# Design review: a nanobody against Acinetobacter PhoH

The target is the phosphate starvation-inducible protein PhoH from Acinetobacter, possibly a single domain of it: MTAAIRRTVAFPGISVERLKSMLGAYNGHLKQIEQRLDVNISHRGDSFYIDGELEAVERAEGLLQRLRMQKPNSLNKSVPIRLRFI

The starting binder is a nanobody (VHH): EVQLAESGGGLVEPGGSLRLSCAASGRVDSSTELGWGRQAPGKQRELVATIASDGDANYVDSVKGRFTISRDNAKNTVYLQMNSLKPEDTAVYYCNAYDTSEDPDAPPSWGQGTQVTVSS

Co-folded model of the target and the binder:
């Protein structure tokens, strides 16, 4: 199987407001991703560092990129991914 | 499984326009979100635009007002209309499909990419 790795995901130019929306209250979105995918996520500025097995890290990266794309106030709409109402 | 085939890339002058197309086949239905990402030389791949089956679209700020994503559900095809192109839009553009209806942790699918170069 794959060994543990670290992947860096950067969002250059992201606004502070968008970044806070991605993190959720008390970093709730990141904590949920960590729990579900068994990864560790840290962030510094506009960069995120994901540690875990390759497959899990790739899934976490995908969720982070989609979280960045979601509108901050899209509540109770159709949920194409499970993180929409964390 | 979803197979993705991009087309429409090319060389264009700054301020010009291009329209990218991506044919999606395999398991594509109303739970599948389609999109586009891009990877510039020496940089990581980033999502640029996404569109749900009901037409709900999202964009990164750097392309809002210039790029328009659309999809034709009958043809399982997603388009990216890129207007007012800038040199910083130069990248390989990848089609994207994402569907967590059967596996909530499913990774996205990516195509092979199509080169867009904005240069005078």
């Amino acid at each position: 199987m794959t060994a543990a790795i670290r992947r860096t995901v950067a969002f250059p130019g992201i606004s502070v407001e968008r970044l806070k929306s991605m993190l959720g209250a008390y970093n709730g979105h990141l904590k949920q991703i960590e729990q579900r995918l068994d990864v560790n996520i840290s962030h510094r500025g506009d960069s995120f560092y994901i540690d875990g097995e390759l497959e899990a890290v790739e899934r976490a990266e995908g969720l982070l990129q989609r979280l960045r794309m979601q509108k901050p106030n899209s509540l109770n709409k159709s949920v194409p991914i499970r993180l929409r109402f964390i | 499984e979803v197979q993705l085939a991009e087309s429409g890339g090319g060389l264009v002058e700054p301020g010009g326009s291009l329209r990218l197309s991506c044919a999606a086949s395999g398991r594509v239905d109303s739970s599948t979100e389609l999109g586009w990402g891009r990877q510039a030389p020496g940089k990581q791949r980033e999502l640029v635009a996404t569109i749900a089956s009901d037409g709900d679209a999202n964009y990164v700020d750097s392309v809002k007002g210039r790029f328009t994503i659309s999809r034709d559900n009958a043809k399982n095809t997603v388009y990216l209309q890129m207007n007012s192109l800038k040199p910083e839009d130069t990248a390989v553009y990848y089609c994207n499909a994402y569907d967590t209806s059967e596996d909530p942790d499913a990774p996205p699918s990516w195509g092979q990419g199509t080169q867009v170069t904005v240069s005078s």

The site is mostly helical and rich in positive charge. Target residues R18, R36, R59, R66, R68 and R84 accompany the hydrophobic L37, L63, M69, I81 and F85, with further surface from a strand (T8 to A10) and a loop bearing K71. Numbering is sequential along each chain and follows no antibody scheme.

All structures and binding effects here, however plausible, are computed predictions and have not been measured. Each design is made from, and compared with, the best so far, called the template. The first template is the starting nanobody, which cannot be placed reliably on the target.

## D56->P, Y98->D and T100->Y

Combining D56->P in CDR2 with Y98->D and T100->Y in CDR3 is predicted to weaken binding. The mutations restrict the CDR2 backbone and relocate both a negative charge and an aromatic ring. Neither design has a dependable pose, so contacts cannot explain the loss.

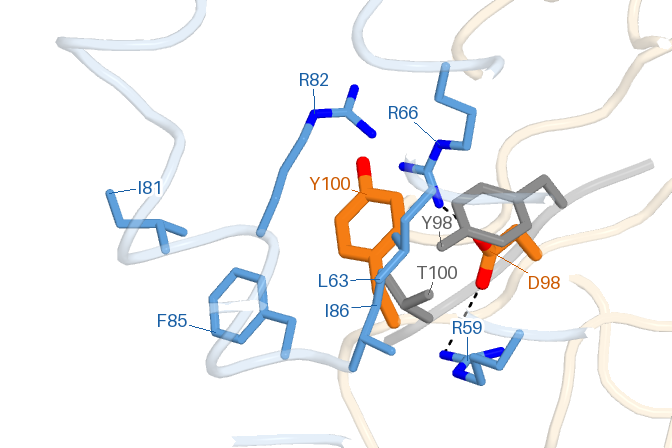
Y98->D and T100->Y, with old side chains in gray, new ones in orange, and target residues including R59, R66 and F85 in blue. Each close-up shows one of several predicted models, with close polar atoms joined by dashes; only those that persist from model to model count as bonds in the text.

## Y98->F, P104->F and P107->E

With Y98->F, P104->F and P107->E, all in CDR3, predicted binding is essentially unchanged. Binder F98 rests against target R66, and F104 lies among target Q32, I33, R36, L37, L63 and L83. Binder E107 forms a salt bridge with target R59 but also approaches target E55, where repulsion may offset the attraction. The starting nanobody remains the template.

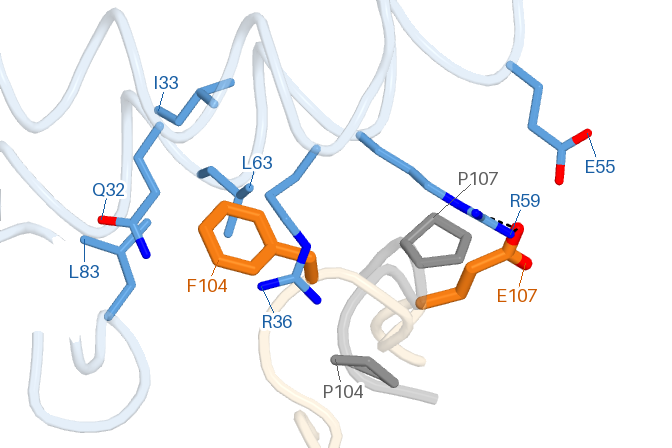
P104->F and P107->E, with target residues including I33, E55, R59 and L63.

## N58->W

The CDR2 mutation N58->W is expected to hurt binding. A small polar amide becomes a bulky indole, but with no trustworthy placement before or after, the structural cause is unknown.

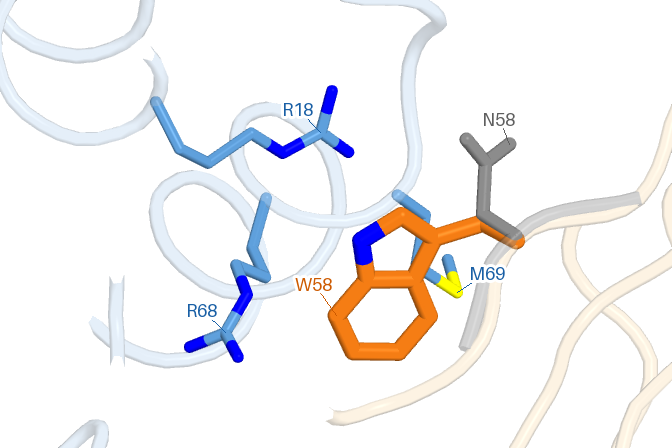
N58->W with target R18, R68 and M69, the old binder laid onto the new pose.

## D105->S

Predicted binding is improved by D105->S in CDR3. The nanobody now takes a defined pose, in which S105 sits against target L37 and L63 and hydrogen bonds to target R59 through both backbone and side chain.

Aspartate might seem the natural partner for an arginine, but burying a charge beside leucines is costly. Serine plausibly supplies the hydrogen bond without that penalty. This design becomes the template.

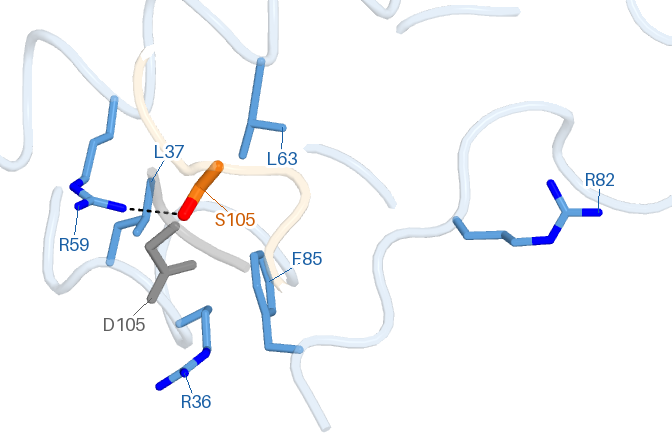
D105->S, with target residues including L37, R59 and L63.

## S105->V

At the same position, S105->V is predicted to weaken binding. Valine still meets target L37 and L63 and, along with binder P104, gains contact with target R36. However, the hydrogen bonds to target R59 disappear, as do the salt bridge from binder D61 to target R18 and the backbone hydrogen bond from binder P104 to target R66. Extra hydrophobic surface appears not to make up for the hydroxyl, and S105 stays.

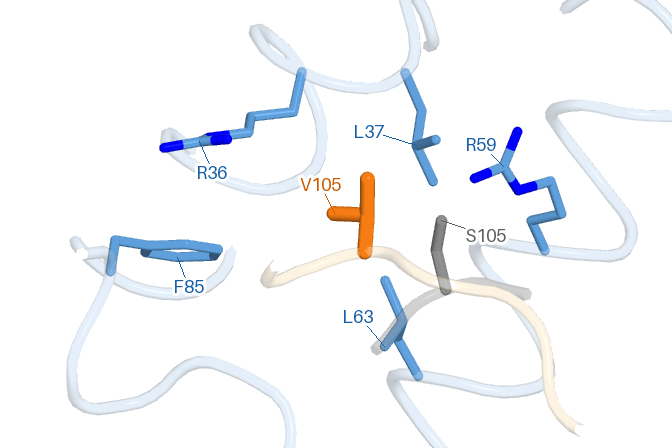
S105->V, with target R36, L37, R59, L63 and F85.

## Y98->V

Y98->V in CDR3 leaves predicted binding about level. The tyrosine lies against target R66, whereas the shorter valine only grazes it, and binder P104 loses its backbone hydrogen bond to that arginine. The ring seems dispensable, but the mutation brings no gain and is not kept.

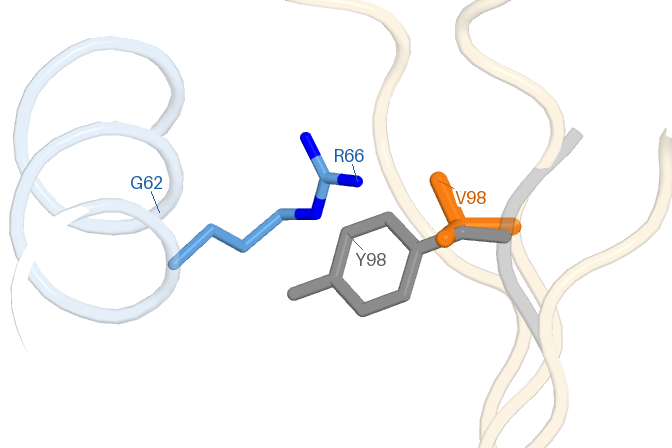
Y98->V, with target G62 and R66.

## A57->P

A57->P in CDR2 is expected to make little difference to binding. Both residues hydrogen bond to target K71 through the backbone. Proline has no amide hydrogen, so the bond presumably uses the carbonyl, which any residue can offer. The template is unchanged.

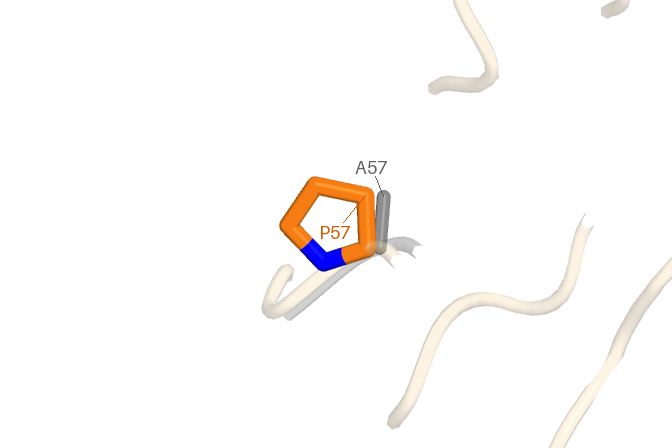
A57->P, with no target residue near enough to be drawn.

## T50->R, N58->D and Y98->F

Predicted binding is sharply reduced by T50->R, N58->D and Y98->F together. In the template, T50 brushes target M69, N58 lies against M69 and hydrogen bonds to target K71, and Y98 contacts target R66. The new design has no reliable pose.

Arginine may crowd the methionine, and aspartate lacks the donor group that asparagine can offer a backbone carbonyl. The combination does not show which mutation is responsible.

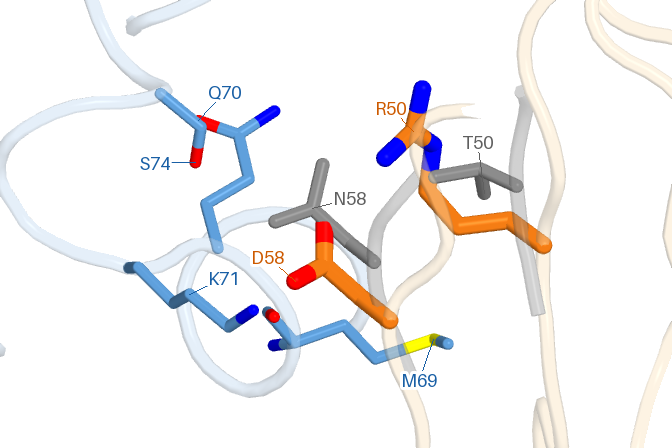
N58->D and T50->R, with target M69, Q70, K71 and S74.

## N58->W on the S105 template

Made on the template carrying S105, N58->W is predicted to weaken binding greatly. The asparagine fits against target M69 and hydrogen bonds to target K71, including its backbone, while the tryptophan design cannot be placed with confidence. This single mutation suggests that the spot suits a compact polar group, whose geometry an indole cannot reproduce.

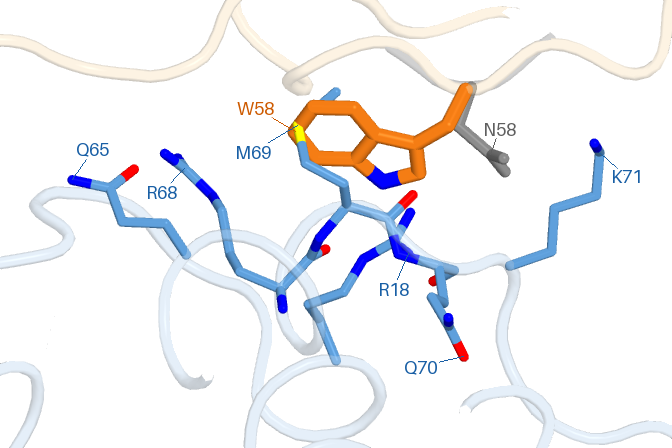
N58->W laid onto the earlier design's pose, with target residues including M69, Q70 and K71.

## A57->D

With A57->D, predicted binding holds roughly steady. The backbone hydrogen bond to target K71 persists, and the new carboxylate forms no salt bridge with that lysine. An opposite charge nearby is apparently not enough to help, and the template keeps A57.

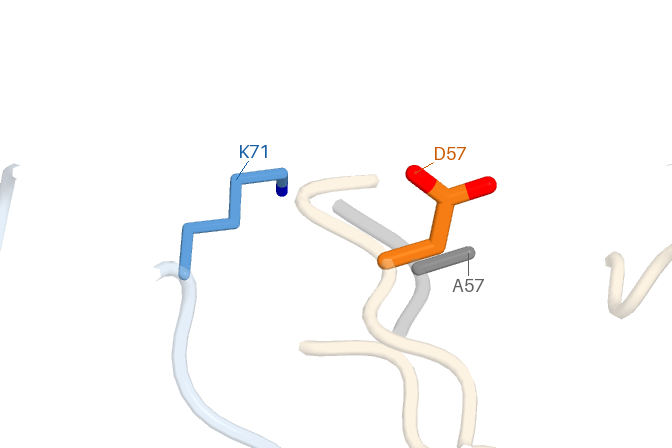
A57->D, with target K71.

## E33->Y, T50->S and T100->I

E33->Y, T50->S and T100->I, one in each CDR, are expected to hurt binding badly. In the template, binder E33 forms a salt bridge with target R66, while T50 and T100 only skim target M69 and R66, respectively. The mutated nanobody has no settled pose. Removing the acid that pairs with R66 is a plausible cause, though no design tests that mutation alone.

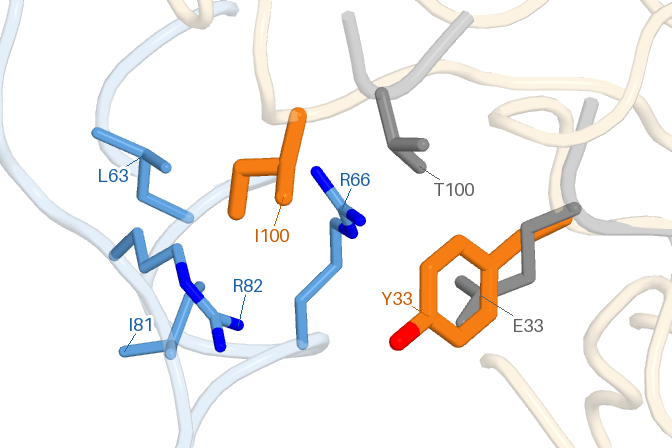
T100->I and E33->Y laid onto the earlier design's pose, with target L63, R66, I81 and R82.

## A57->Y, E102->R and A106->Y

Together, A57->Y in CDR2 and E102->R and A106->Y in CDR3 are predicted to strengthen binding. Binder Y57 retains the backbone hydrogen bond to target K71 and adds packing against it, as a flat ring can along a lysine's carbon chain. Binder position 102 has no lasting contact before or after, and 106 remains at the fringe of target R59.

Elsewhere, binder P104 gains packing with target R82 and binder S105 with target R59, while binder V60 loses contact with target M69. The gain cannot be assigned to one mutation, and all three enter the template.

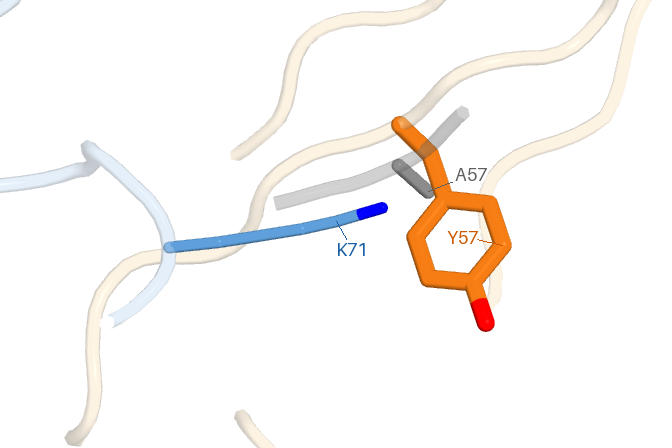
A57->Y, with target K71.

## Y98->G

Predicted binding drops steeply with Y98->G. The side chain that leans on target R66 is gone, and the pose becomes uncertain. Since valine is tolerated here with little contact, lost packing is unlikely to be the whole reason. Glycine may make the base of CDR3 too flexible to hold the loop in place.

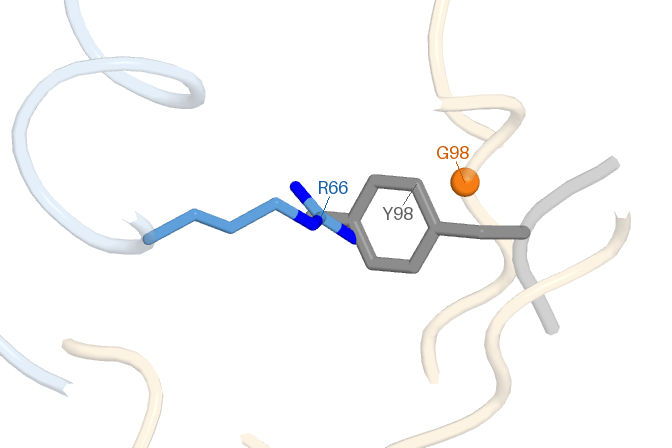
Y98->G, with target R66.

## Y98->K

Y98->K is expected to help binding. Lysine keeps the packing against target R66, although it brings two positive charges close together. The design also loses the contacts of binder E33 and P104 with target R82, and the backbone hydrogen bond from P104 to target R66.

These contacts do not explain the improvement. Binder E33, which pairs with target R66, might temper the repulsion, but that is conjecture. K98 joins the template.

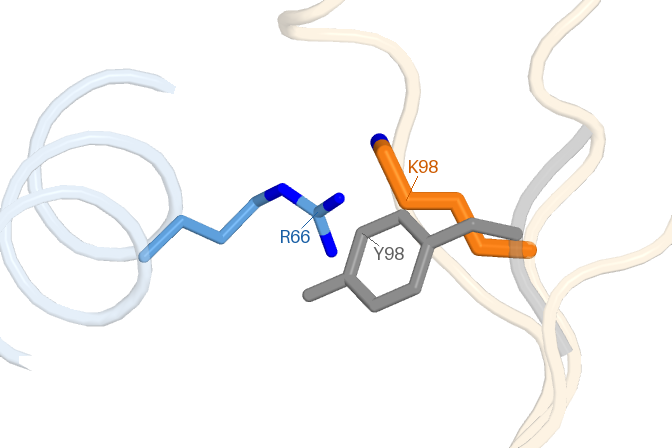
Y98->K, with target R66.

## N58->D, Y59->I and P104->R

A large loss of predicted binding follows N58->D, Y59->I and P104->R. In the template, N58 engages target M69 and the K71 backbone, binder Y59 lightly touches M69, and P104 rests on target R84 and F85. No dependable pose survives the mutations. Aspartate removes a hydrogen bond donor, and arginine brings positive charge to a position beside target R84, so either could contribute.

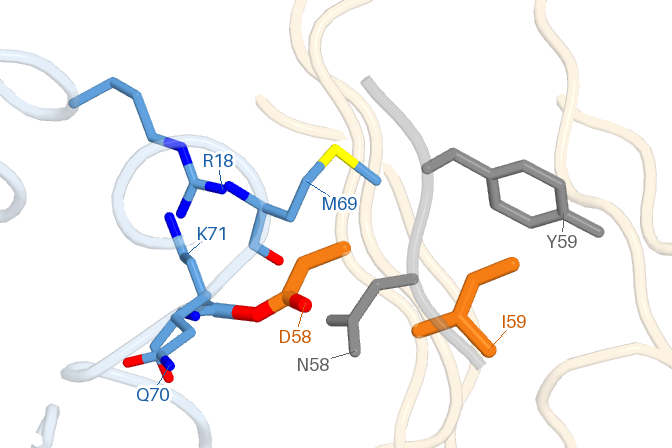
N58->D and Y59->I, with target R18, M69, Q70 and K71.

## K98->Y, P104->F and Y106->F

The CDR3 mutations K98->Y, P104->F and Y106->F are predicted to weaken binding considerably. Y98 still contacts target R66, while F106 loses the marginal contact with target R59. Binder F104 trades the proline's partners, target R84 and F85, for target I33, R36, L63, L83 and I86.

Next door, binder S105 loses its hydrogen bond to target R59 and its packing with target L37 and R59. The phenyl ring may reach its hydrophobic patch at the cost of displacing the serine. The design also undoes the favorable mutation at 98, so F104 cannot take all the blame.

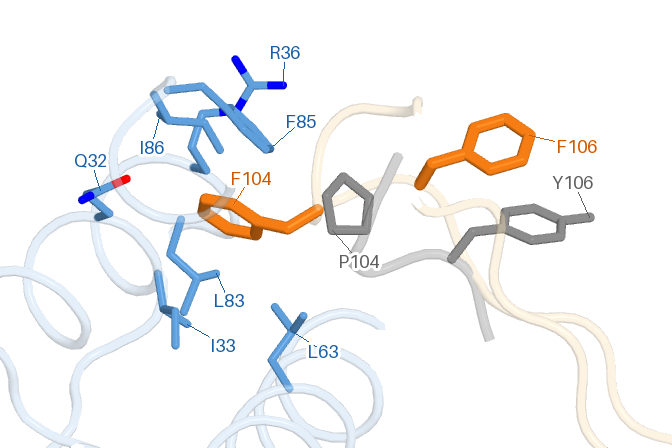
P104->F and Y106->F, with target residues including I33, R36, L63, L83 and I86.

## Y59->T, D103->W and P104->G

Predicted binding is much reduced with Y59->T, D103->W and P104->G. Binder Y59 has only a glancing contact with target M69 to lose, but D103 forms a salt bridge with target R36 and P104 sits against target R84 and F85. The new design cannot be positioned reliably, perhaps because CDR3 loses a charge pair and a rigid residue at once.

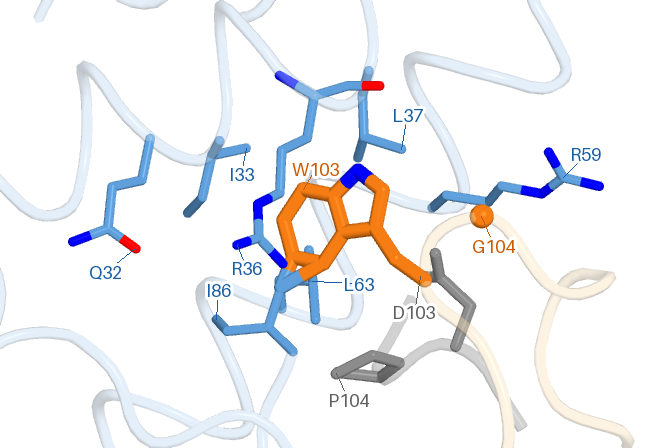
D103->W and P104->G, with target residues including R36, L37, R59 and L63.

## T50->W, N58->D and Y106->L

T50->W, N58->D and Y106->L are expected to hurt binding severely. In the template, T50 and N58 both lie against target M69, N58 bonds to the target K71 backbone, and Y106 just reaches target R59. The mutations leave no convincing pose. Tryptophan may be too large for the space beside M69. Every design containing N58->D fares much worse, although that mutation never appears alone.

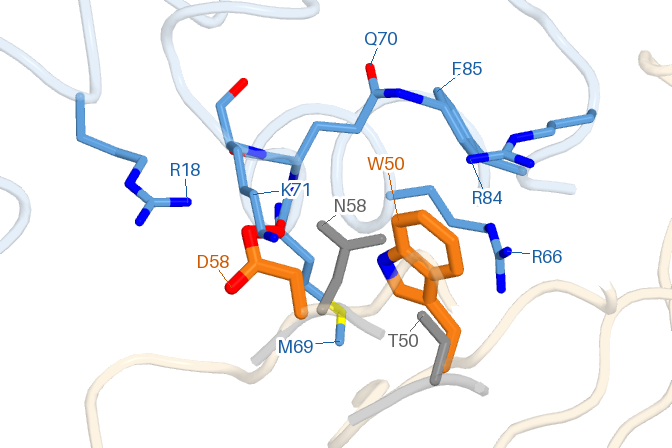
N58->D and T50->W, with target residues including R66, M69 and K71.

## R102->F

On its own, R102->F in CDR3 is predicted to weaken binding markedly. The arginine has no persistent target contact, and the phenylalanine only grazes target I86, so direct contacts do not account for the loss. An effect on the shape or solvation of the loop is possible. The template keeps R102.

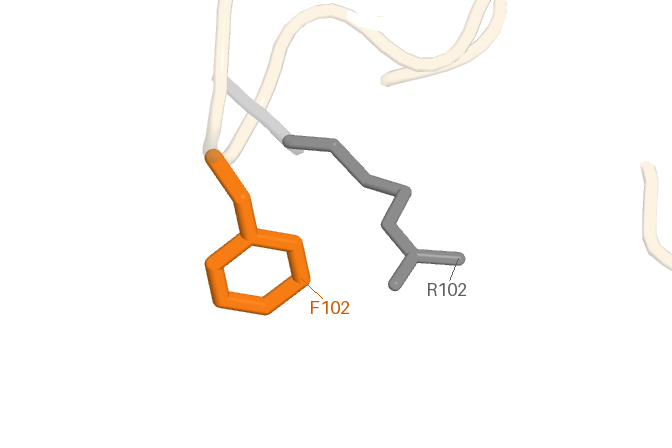
R102->F, with no target residue near enough to be drawn.

## The resulting design and what the target wants

The best design carries A57->Y, Y98->K, E102->R, D105->S and A106->Y: EVQLAESGGGLVEPGGSLRLSCAASGRVDSSTELGWGRQAPGKQRELVATIASDGDYNYVDSVKGRFTISRDNAKNTVYLQMNSLKPEDTAVYYCNAKDTSRDPSYPPSWGQGTQVTVSS

Its predicted binding is greatly improved over the starting nanobody, and its interface is modelled with moderate confidence.

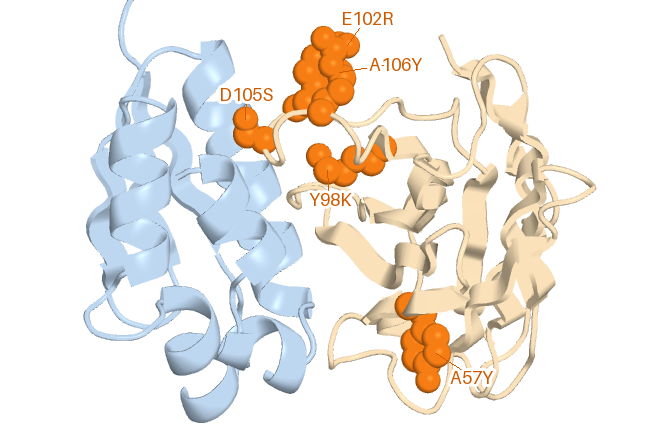
The whole final complex, with the target in pale blue, the binder in pale orange, and side chains that differ from the start as orange spheres.

The predictions favor compact, neutral hydrogen bonding residues at two binder positions. Serine at 105 reaches target R59 while fitting against L37 and L63, and it outperforms both aspartate and valine. Asparagine at 58 combines packing on target M69 with a bond to the K71 backbone.

Around these, the modelled interface pairs binder acids with target bases: E33 with R66, E46 with R68, D56 with K71, D61 with R18 and D103 with R36. Binder P104 covers target R84 and F85, and binder T50 meets target M69. The framework also takes part, with Q44 at the target strand, L47 against target Q65, R66 and M69, and V60 against target R68, though no mutation tests these contacts.

At binder position 98 the predictions prefer lysine, accept tyrosine or valine, and strongly disfavor glycine. Position 57 binds mainly through its backbone and tolerates varied side chains. The clearest mutations to avoid are tryptophan at 58, glycine at 98, phenylalanine at 102 and valine at 105. Combined mutations also argue, less directly, against aspartate at 58, bulk at 50, replacing P104 and removing the acids at 33 and 103. Overall, the predictions favor preserving well-placed polar contacts over exchanging them for more hydrophobic surface.